# Redesigning a nanobody against the Rhs protein

Our target is a protein from Enterobacterales annotated as type IV secretion protein Rhs, and the sequence we have may be just one domain of it.

Target sequence: MQEGTLRLLTSGELRLARELFHDAINYAKVWIHCDSYLPFGLQQPQRVMAPNGEIYFRSYNYCADFSLADIVRQHLFMHEMTHVWQFQKSYNVRLHGLFFL

The site is made mostly of loops, with some strand and helix residues, and mixes hydrophobic and charged side chains. Facing it is a nanobody of 119 residues.

Starting design: EVQLVESGGGVVQPGRSLRLSCAASGFTSSLSFMSWVRQAPGKGLEWIGDIDPGGDTDYNPSLKSLVTISRDDSTNTLYLQMNSLRAEDTAIYYCAKDSGTPRRAKWLWGKGTLVTVSS

The two are predicted to dock like this:
Amino acid sequence: MQEGTLRLLTSGELRLARELFHDAINYAKVWIHCDSYLPFGLQQPQRVMAPNGEIYFRSYNYCADFSLADIVRQHLFMHEMTHVWQFQKSYNVRLHGLFFL
Amino acid sequence: EVQLVESGGGVVQPGRSLRLSCAASGFTSSLSFMSWVRQAPGKGLEWIGDIDPGGDTDYNPSLKSLVTISRDDSTNTLYLQMNSLRAEDTAIYYCAKDSGTPRRAKWLWGKGTLVTVSS
């Protein structure tokens, strides 16, 4: 897969993620990149990153549909979805000021 | 205006430690994904490590035992602690932040600070 692609979650990926996160994630905001998040391609090939609520795979780990991939890549996908969840949770806290009453 | 200014570079002896600073202005560093990158003379860029808004750090495996990234929210400053410096650590050190949209990262760089490890 040539890098530079961008997509939303597949229906299979949505089913996997909903098993753990249910409606705690706004899935319509979750984009999957096959690209380096770091500039100049500095994201190392095996590294997966989700620093801004979207997931960046390099071509080494990228799958068109992780729900159809092996258990190792499914685990990798679900691990990064945890970072997406943490990002969205942190954003909601900042937006609503829940901890600054 | 969003700015990043690195400081703390200079000439140090091998085996010593040095802490670099990246003063951030125009944004809150604790809400940003920030990174340290270096370039040795005649070499390409090398990623050192990064820190996310939650304070989680990740490091280049080849440097992990020698560097620590931290952030001081009260001064809006990112730090790079480097230990056991060697001649090969001579480089210009840059800090960077993502200032783009969620779907398209856009990196802002500092001007860099030079570290020379020499006896």
């Amino acid at each position: 897969m040539q890098e530079g692609t961008l997509r939303l979650l597949t229906s299979g990926e949505l089913r996997l993620a909903r098993e753990l996160f249910h409606d705690a994630i706004n899935y319509a905001k979750v984009w999957i990149h096959c690209d380096s998040y770091l500039p100049f391609g500095l994201q190392q090939p095996q590294r997966v990153m989700a620093p801004n609520g979207e997931i960046y795979f390099r071509s080494y780990n990228y799958c068109a549909d992780f729900s159809l991939a092996d258990i190792v890549r499914q685990h990798l996908f679900m691990h990064e979805m945890t970072h997406v969840w943490q990002f969205q949770k942190s954003y909601n806290v900042r937006l609503h000021g829940l901890f600054f009453l | 205006e969003v700015q990043l200014v690195e400081s703390g570079g200079g000439v140090v002896q091998p085996g010593r430690s040095l802490r670099l600073s990246c003063a951030a202005s125009g944004f809150t560093s604790s809400l940003s994904f920030m990174s340290w990158v270096r370039q040795a003379p005649g070499k390409g860029l090398e990623w050192i490590g990064d820190i996310d808004p939650g304070g989680d750090t990740d490091y280049n495996p080849s440097l992990k035992s020698l560097v620590t990234i931290s952030r001081d929210d009260s001064t809006n400053t990112l730090y790079l602690q480097m230990n056991s410096l060697r001649a090969e650590d001579t480089a210009i050190y840059y800090c960077a932040k993502d200032s783009g949209t969620p779907r398209r990262a856009k990196w802002l760089w500092g001007k860099g600070t030079l570290v020379t490890v020499s006896s």

Numbering runs sequentially along each chain and follows no antibody scheme. All structures and outcomes here are computed rather than measured, so they may be mistaken.

At the start, the binder's framework residues V37, L45, W47 and W109 cover a hydrophobic target loop containing L38, P39, F40 and L42. Of the binder's three variable loops, CDR1 meets target Y37, M49, P51 and R94, CDR2 pairs with target R47, and CDR3 stretches from target Y37 to L6 and W31. Each trial changes the best design so far.

## Trial 1: D52M

We begin in CDR2, where methionine replaces binder D52, an aspartate with no lasting target contact. Predicted affinity for D52M is essentially unaltered. The methionine finds no steady partner either, which may be why. A hydrogen bond appears elsewhere, between binder N60 and target Q44, but we keep the starting design.

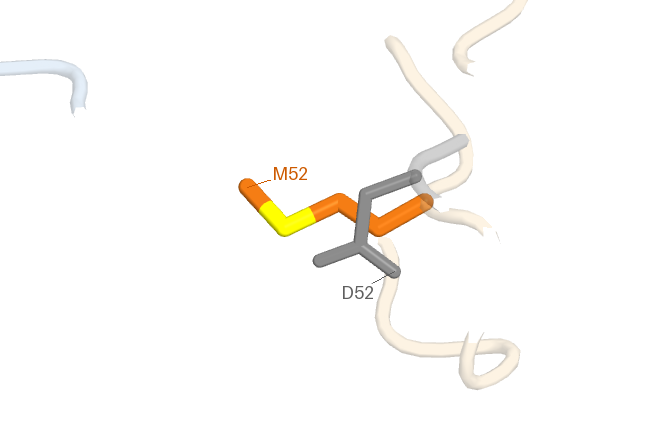
D52M, with the old side chain gray and the new one orange; target residues, blue in close-ups, are too distant to be drawn here. Only one of the repeated predictions is pictured each time, with dashes for its possible hydrogen bonds; only those that persist from model to model count as bonds in the text.

## Trial 2: D50N and D58H

Binder D50 and D58, in CDR2, both form salt bridges with target R47. They become asparagine and histidine. This variant is predicted to associate far less readily than the best design so far. No reliable bound arrangement emerges, and we drop the pair. Losing both negative charges beside the arginine is a plausible cause, though we cannot separate the changes.

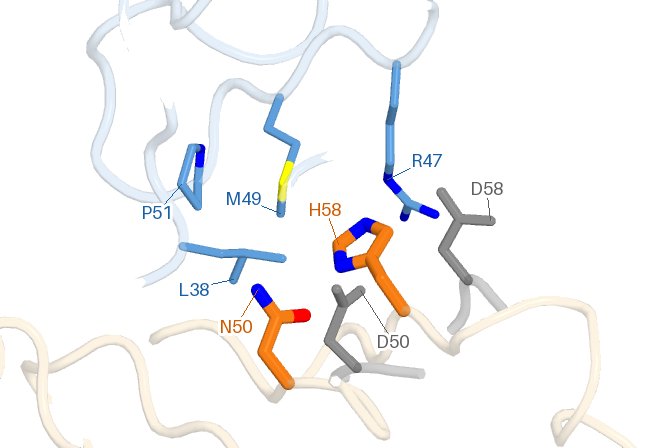
D50N and D58H, with target L38, R47, M49 and P51.

## Trial 3: R103N

In CDR3, binder R103 lies against the target's strand residues L6 and W31, and we shorten it to asparagine. In terms of modelled binding, R103N is about unchanged. The asparagine only grazes target E54, so the arginine's packing appears dispensable in this design. With nothing gained, R103 stays.

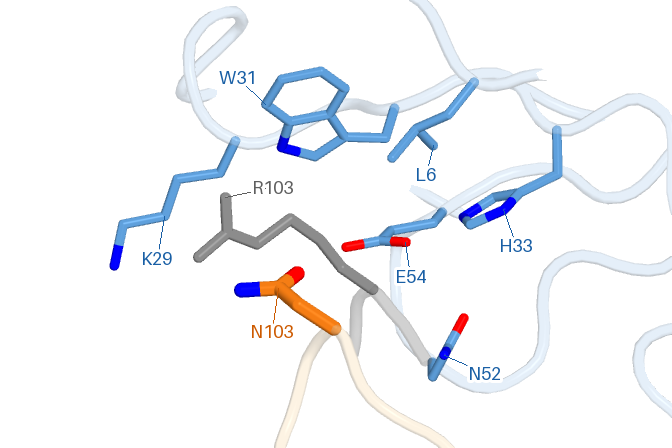
R103N, with target L6, W31, H33 and E54.

## Trial 4: P53Y

Binder P53, in CDR2, just brushes R94 on a target helix. Here it becomes tyrosine. P53Y seems to enhance predicted affinity. The tyrosine rests against R94, probably because its ring reaches farther than proline's and offers a broad face to the arginine. We carry Y53 forward.

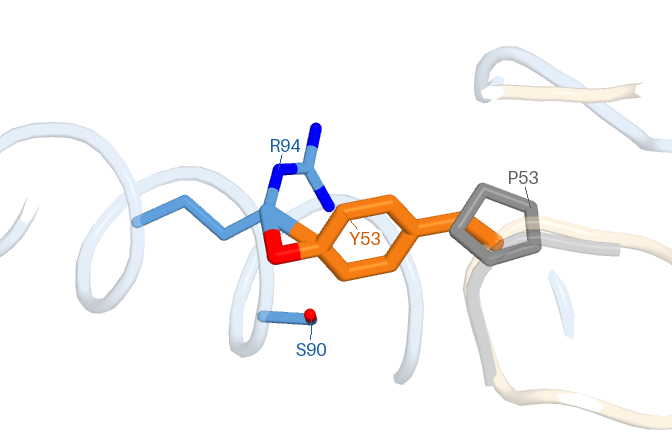
P53Y, with target S90 and R94.

## Trial 5: L31N

Binder L31, in CDR1, has no stable contact in the current design, and we exchange it for polar asparagine. Computed affinity for L31N is much the same. The asparagine also stays clear of the target, so there seems little to gain or lose. We retain leucine.

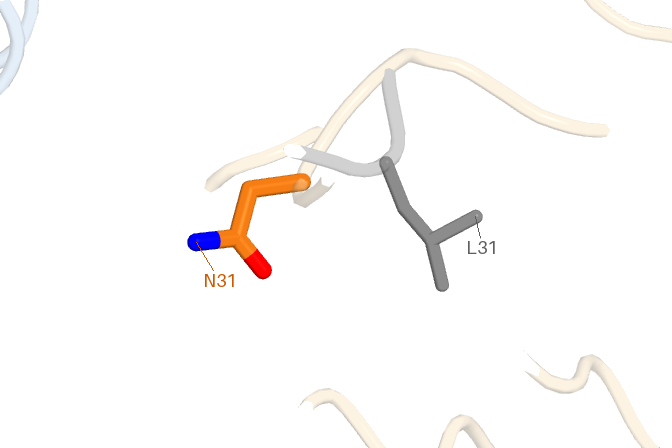
L31N, with no target residue near enough to be drawn.

## Trial 6: D98P

In CDR3, binder D98 packs against target Y37 and hydrogen-bonds to it. Proline takes its place. We get a variant expected to bind more readily than the best design so far.

The contacts do not explain this. Proline only skims Y37, while binder P102, R103 and A105 lose their packing with target E54, L6 and Y37, respectively. Perhaps proline restrains the loop, or spares the cost of stripping water from a charge. P98 goes forward.

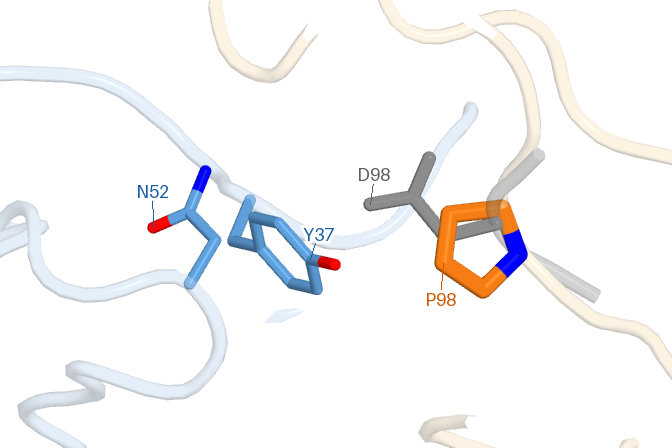
D98P, with target Y37 and N52.

## Trial 7: L31N

With P98 in place, binder L31 leans on target R94, and we try asparagine again. Predicted binding is roughly unchanged. The asparagine makes no persistent contact, which suggests that the leucine's packing is worth little. L31 remains.

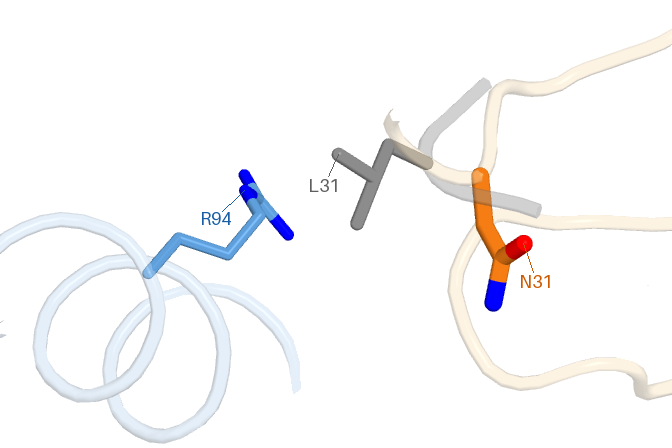
L31N, with target R94.

## Trial 8: D52M and A105E

Binder D52 becomes methionine while A105, in CDR3, becomes glutamate. Neither old residue touches the target consistently. Together, the changes appear to raise computed affinity, and we keep both.

Binder M52 settles against target P51, and E105 packs and hydrogen-bonds with target Y37 and N52. Nearby, binder P102 regains target E54, and R103 reaches target L6 and H33. The new side chains probably span gaps that the old ones leave open. D52M alone is neutral in trial 1, which hints at the glutamate, but the surrounding design differs, so the credit belongs to the pair.

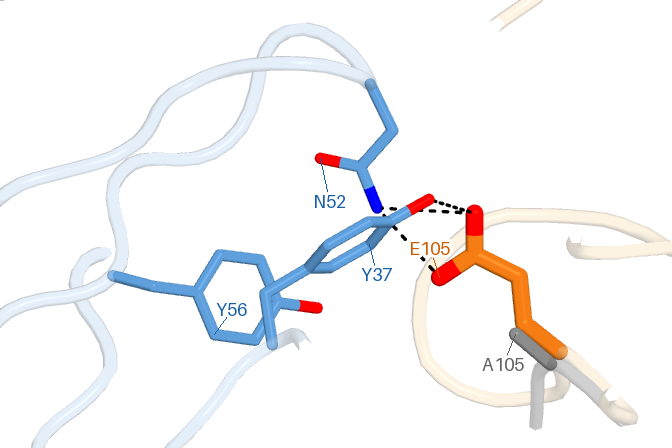
A105E, with target Y37, N52 and Y56.

## Trial 9: F33S

Binder F33, in CDR1, sits among target Y37, L38, M49 and P51. We replace it with serine. Predicted affinity for F33S is severely compromised. Only a glancing contact with Y37 survives. A small polar side chain presumably cannot fill the hydrophobic space that the ring occupies, so F33 stays.

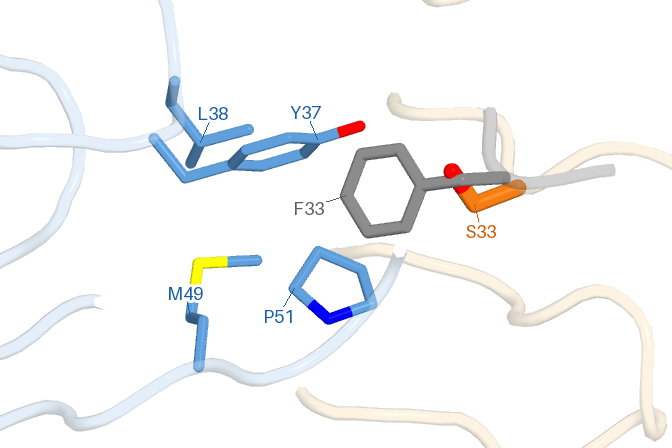
F33S, with target Y37, L38, M49 and P51.

## Trial 10: R103P

By now, binder R103 lies along target L6, W31, H33 and E54, with a salt bridge to E54. It becomes proline. The modelled variant associates far less readily than the best design so far.

Proline makes only faint contact with target H33, E54 and Y56, and binder E105 loses its packing against target Y37. Since asparagine is tolerated in an earlier design, losing arginine may not be the whole story: proline's constrained backbone may also distort CDR3. We keep R103.

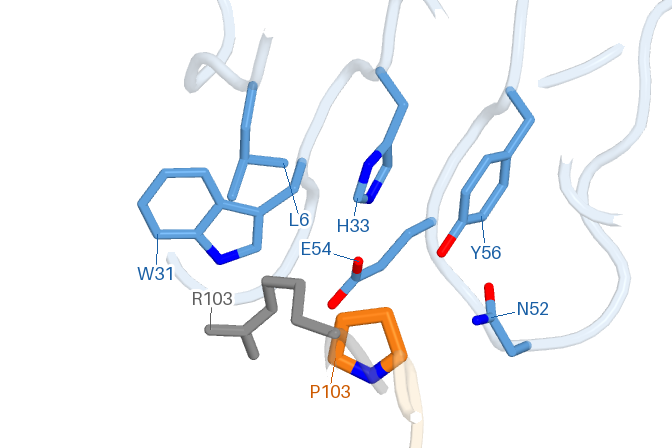
R103P, with target L6, W31, H33, E54 and Y56.

## Trial 11: D50E and D58Y

We return to the binder aspartates that pair with target R47, making D50 glutamate and D58 tyrosine. Computed binding is impaired. E50 preserves its salt bridge, but Y58 merely brushes target R47 and H83. The longer acid or the bulky ring may fit poorly; we cannot tell which. Both aspartates stay.

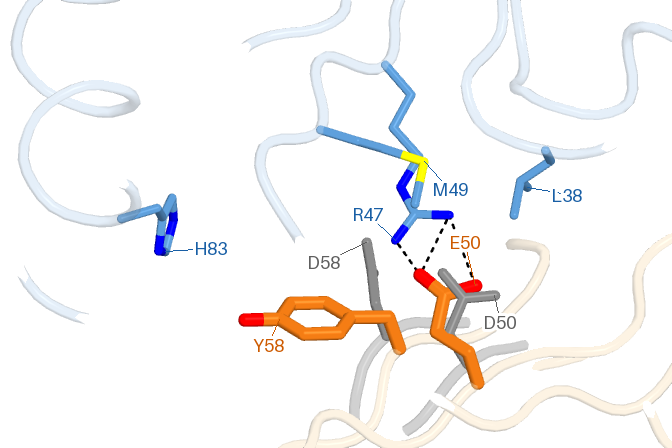
D50E and D58Y, with target L38, R47, M49 and H83.

## Trial 12: E105P

Binder E105, which packs and hydrogen-bonds with target Y37 and N52, becomes proline. E105P seems to diminish predicted affinity. Proline still lies against Y37, but its side chain cannot hydrogen-bond. Binder P102 gains backbone hydrogen bonds to target N52 and Y56, and W107 bonds to the backbone of target Y37, apparently without making up the loss. We retain glutamate.

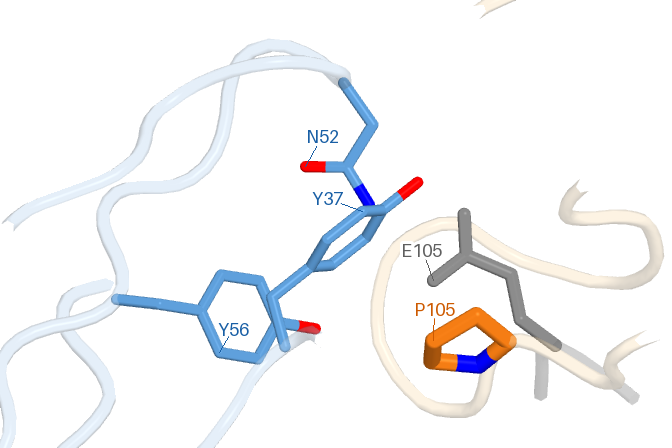
E105P, with target Y37, N52 and Y56.

## Trial 13: Y53E and E105S

Binder Y53, resting on target S90 and R94, becomes glutamate, and E105, bonded to target Y37 and N52, becomes serine. Expected affinity for this pair is compromised. E53 forms a salt bridge with R94, S105 has no regular partner, and binder R103 stops packing against target H33 and E54. The new bridge seems not to offset these losses, though either change could be responsible. We take neither.

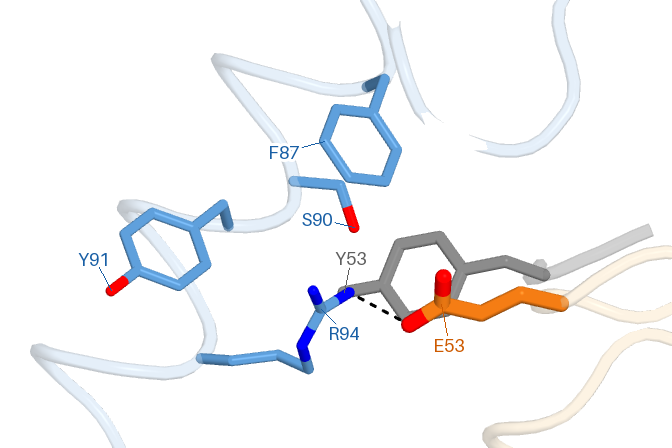
Y53E, with target F87, S90, Y91 and R94.

## Trial 14: L31F

Binder L31 now scarcely reaches target R94, and we enlarge it to phenylalanine. The variant is predicted to bind about as readily as the best design so far. The ring finds no lasting contact, consistent with a position at the edge of the interface. Leucine stays.

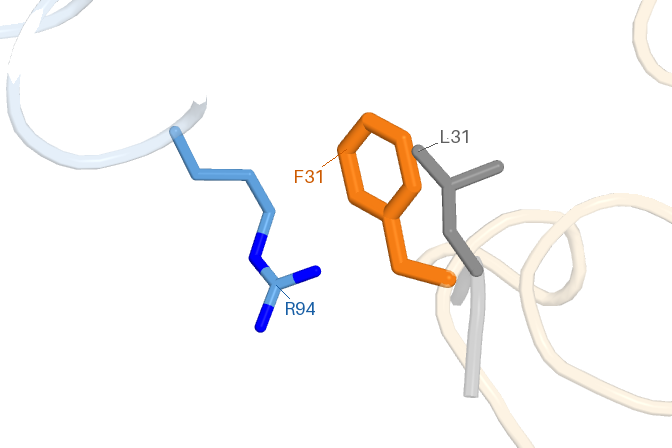
L31F, with target R94.

## Trial 15: E105R

Next, arginine reverses the charge of binder E105, the partner of target Y37 and N52. As far as modelled binding goes, E105R is about unchanged. Arginine packs against target Y37 and Y56, hydrogen-bonding to Y56 and the Y37 backbone. Binder P102 loses its packing with target N52, as does R103 with target L6 and W31. Reach and hydrogen bonding may matter more here than the sign of the charge. We stay with E105.

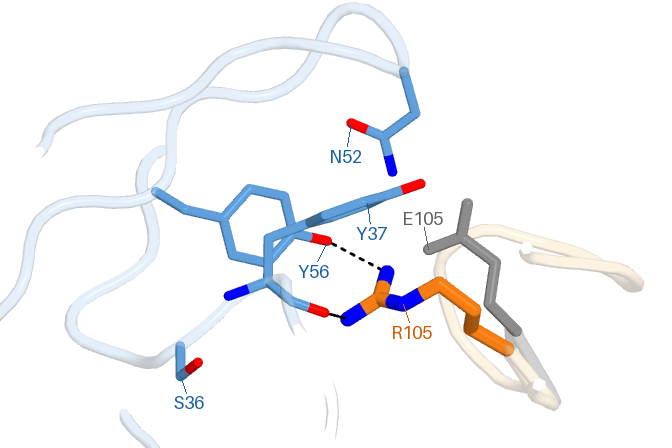
E105R, with target S36, Y37, N52 and Y56.

## Trial 16: S29F and E105K

Binder S29, a CDR1 residue without steady contacts, becomes phenylalanine, while E105, bonded to target Y37 and N52, becomes lysine. The pair seems to leave predicted affinity intact. F29 remains unengaged, and K105 packs against Y37 and bonds to its backbone, while binder P102 and R103 lose some packing. Again, a long polar side chain appears to serve at 105. Neither change is adopted.

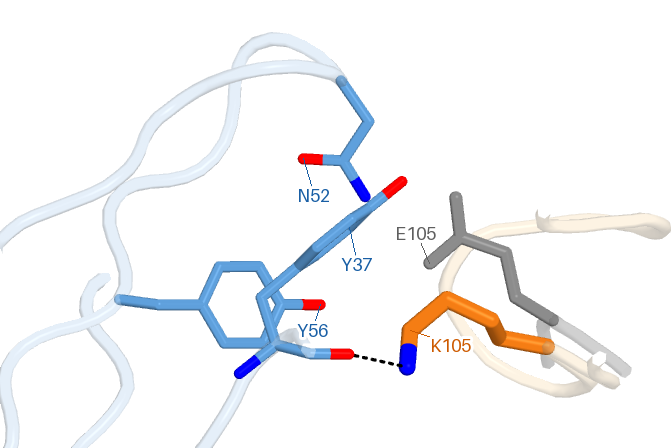
E105K, with target Y37, N52 and Y56.

## Trial 17: D50T and R103Y

Threonine replaces binder D50, a salt-bridge partner of target R47. Tyrosine replaces binder R103, which contacts target L6, W31, H33 and E54. Computed affinity for the pair is greatly compromised. There is no dependable model of the complex, so we have no new contacts to read. Removing charge pairs from two parts of the site could explain the result, but neither change is isolated. We discard both.

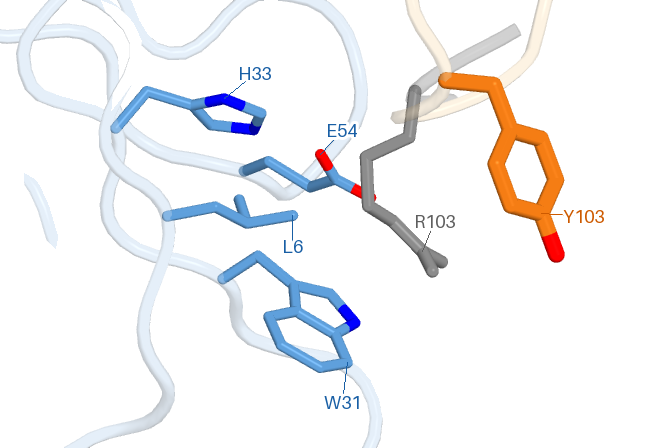
R103Y, with target L6, W31, H33 and E54.

## Trial 18: D58S

Binder D58 packs against target R47 and forms a salt bridge with it. This time it changes alone, to serine. The variant is expected to associate about as readily as the best design so far. Serine hydrogen-bonds to R47, suggesting that a small polar group suffices while binder D50 supplies the charge. D58 is retained.

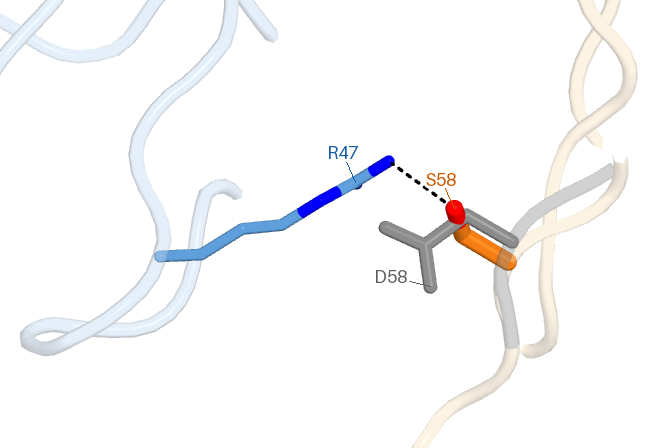
D58S, with target R47.

## Trial 19: L31E

Binder L31, in marginal contact with the positively charged target R94, becomes glutamate. Predicted binding for L31E is effectively unchanged. No stable salt bridge or other contact forms, perhaps because the glutamate stays out in water. We keep leucine.

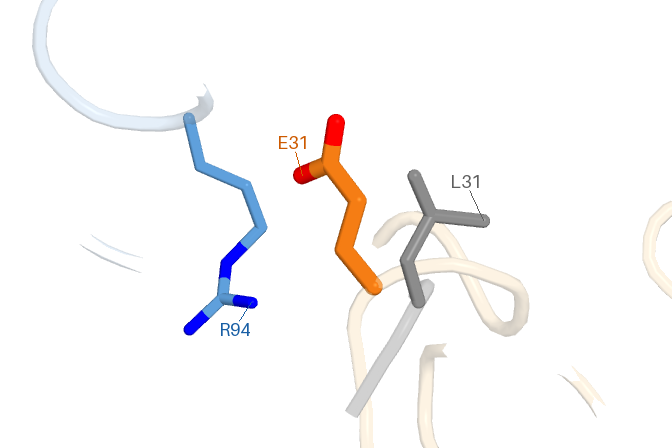
L31E, with target R94.

## The design with D52M, P53Y, D98P and A105E

The overall best design is the one from trial 8. Its predicted binding is far better than that of the starting design, and its interface is modelled with confidence.

Final design: EVQLVESGGGVVQPGRSLRLSCAASGFTSSLSFMSWVRQAPGKGLEWIGDIMYGGDTDYNPSLKSLVTISRDDSTNTLYLQMNSLRAEDTAIYYCAKPSGTPRREKWLWGKGTLVTVSS

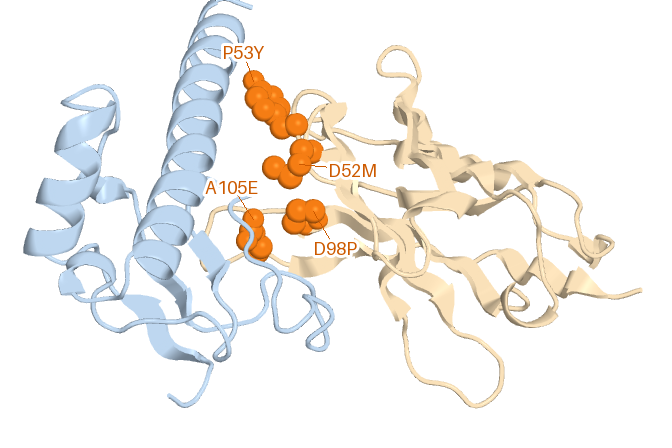
The whole final complex, with the target pale blue, the binder pale orange and the side chains that differ from the start as orange spheres.

So what does this target want from a binder? The predictions favor a hydrophobic core, with an aromatic ring at binder position 33 against target Y37, L38, M49 and P51. Binder V37, L45, W47, W107 and W109 cover the adjoining hydrophobic loop, although no trial tests them.

Around that core, they favor tyrosine at binder 53 against the target helix, and proline at binder 98. Binder 105 appears to want a long side chain that can hydrogen-bond to target Y37, with glutamate, arginine and lysine faring alike. Methionine at binder 52 adds packing against target P51, with no demonstrated benefit of its own.

An acid at binder 50, facing target R47, is the cautious choice, though that position is never changed alone. Binder 58 accepts aspartate or serine. Arginine at binder 103 spans the target's strands and E54, with asparagine tolerated in the starting design, and binder 31 is indifferent to everything we try.

The predictions argue against shrinking binder 33 to serine, removing both acids opposite target R47, and placing proline at binder 103 or 105, even though they favor proline at 98 in the very same loop.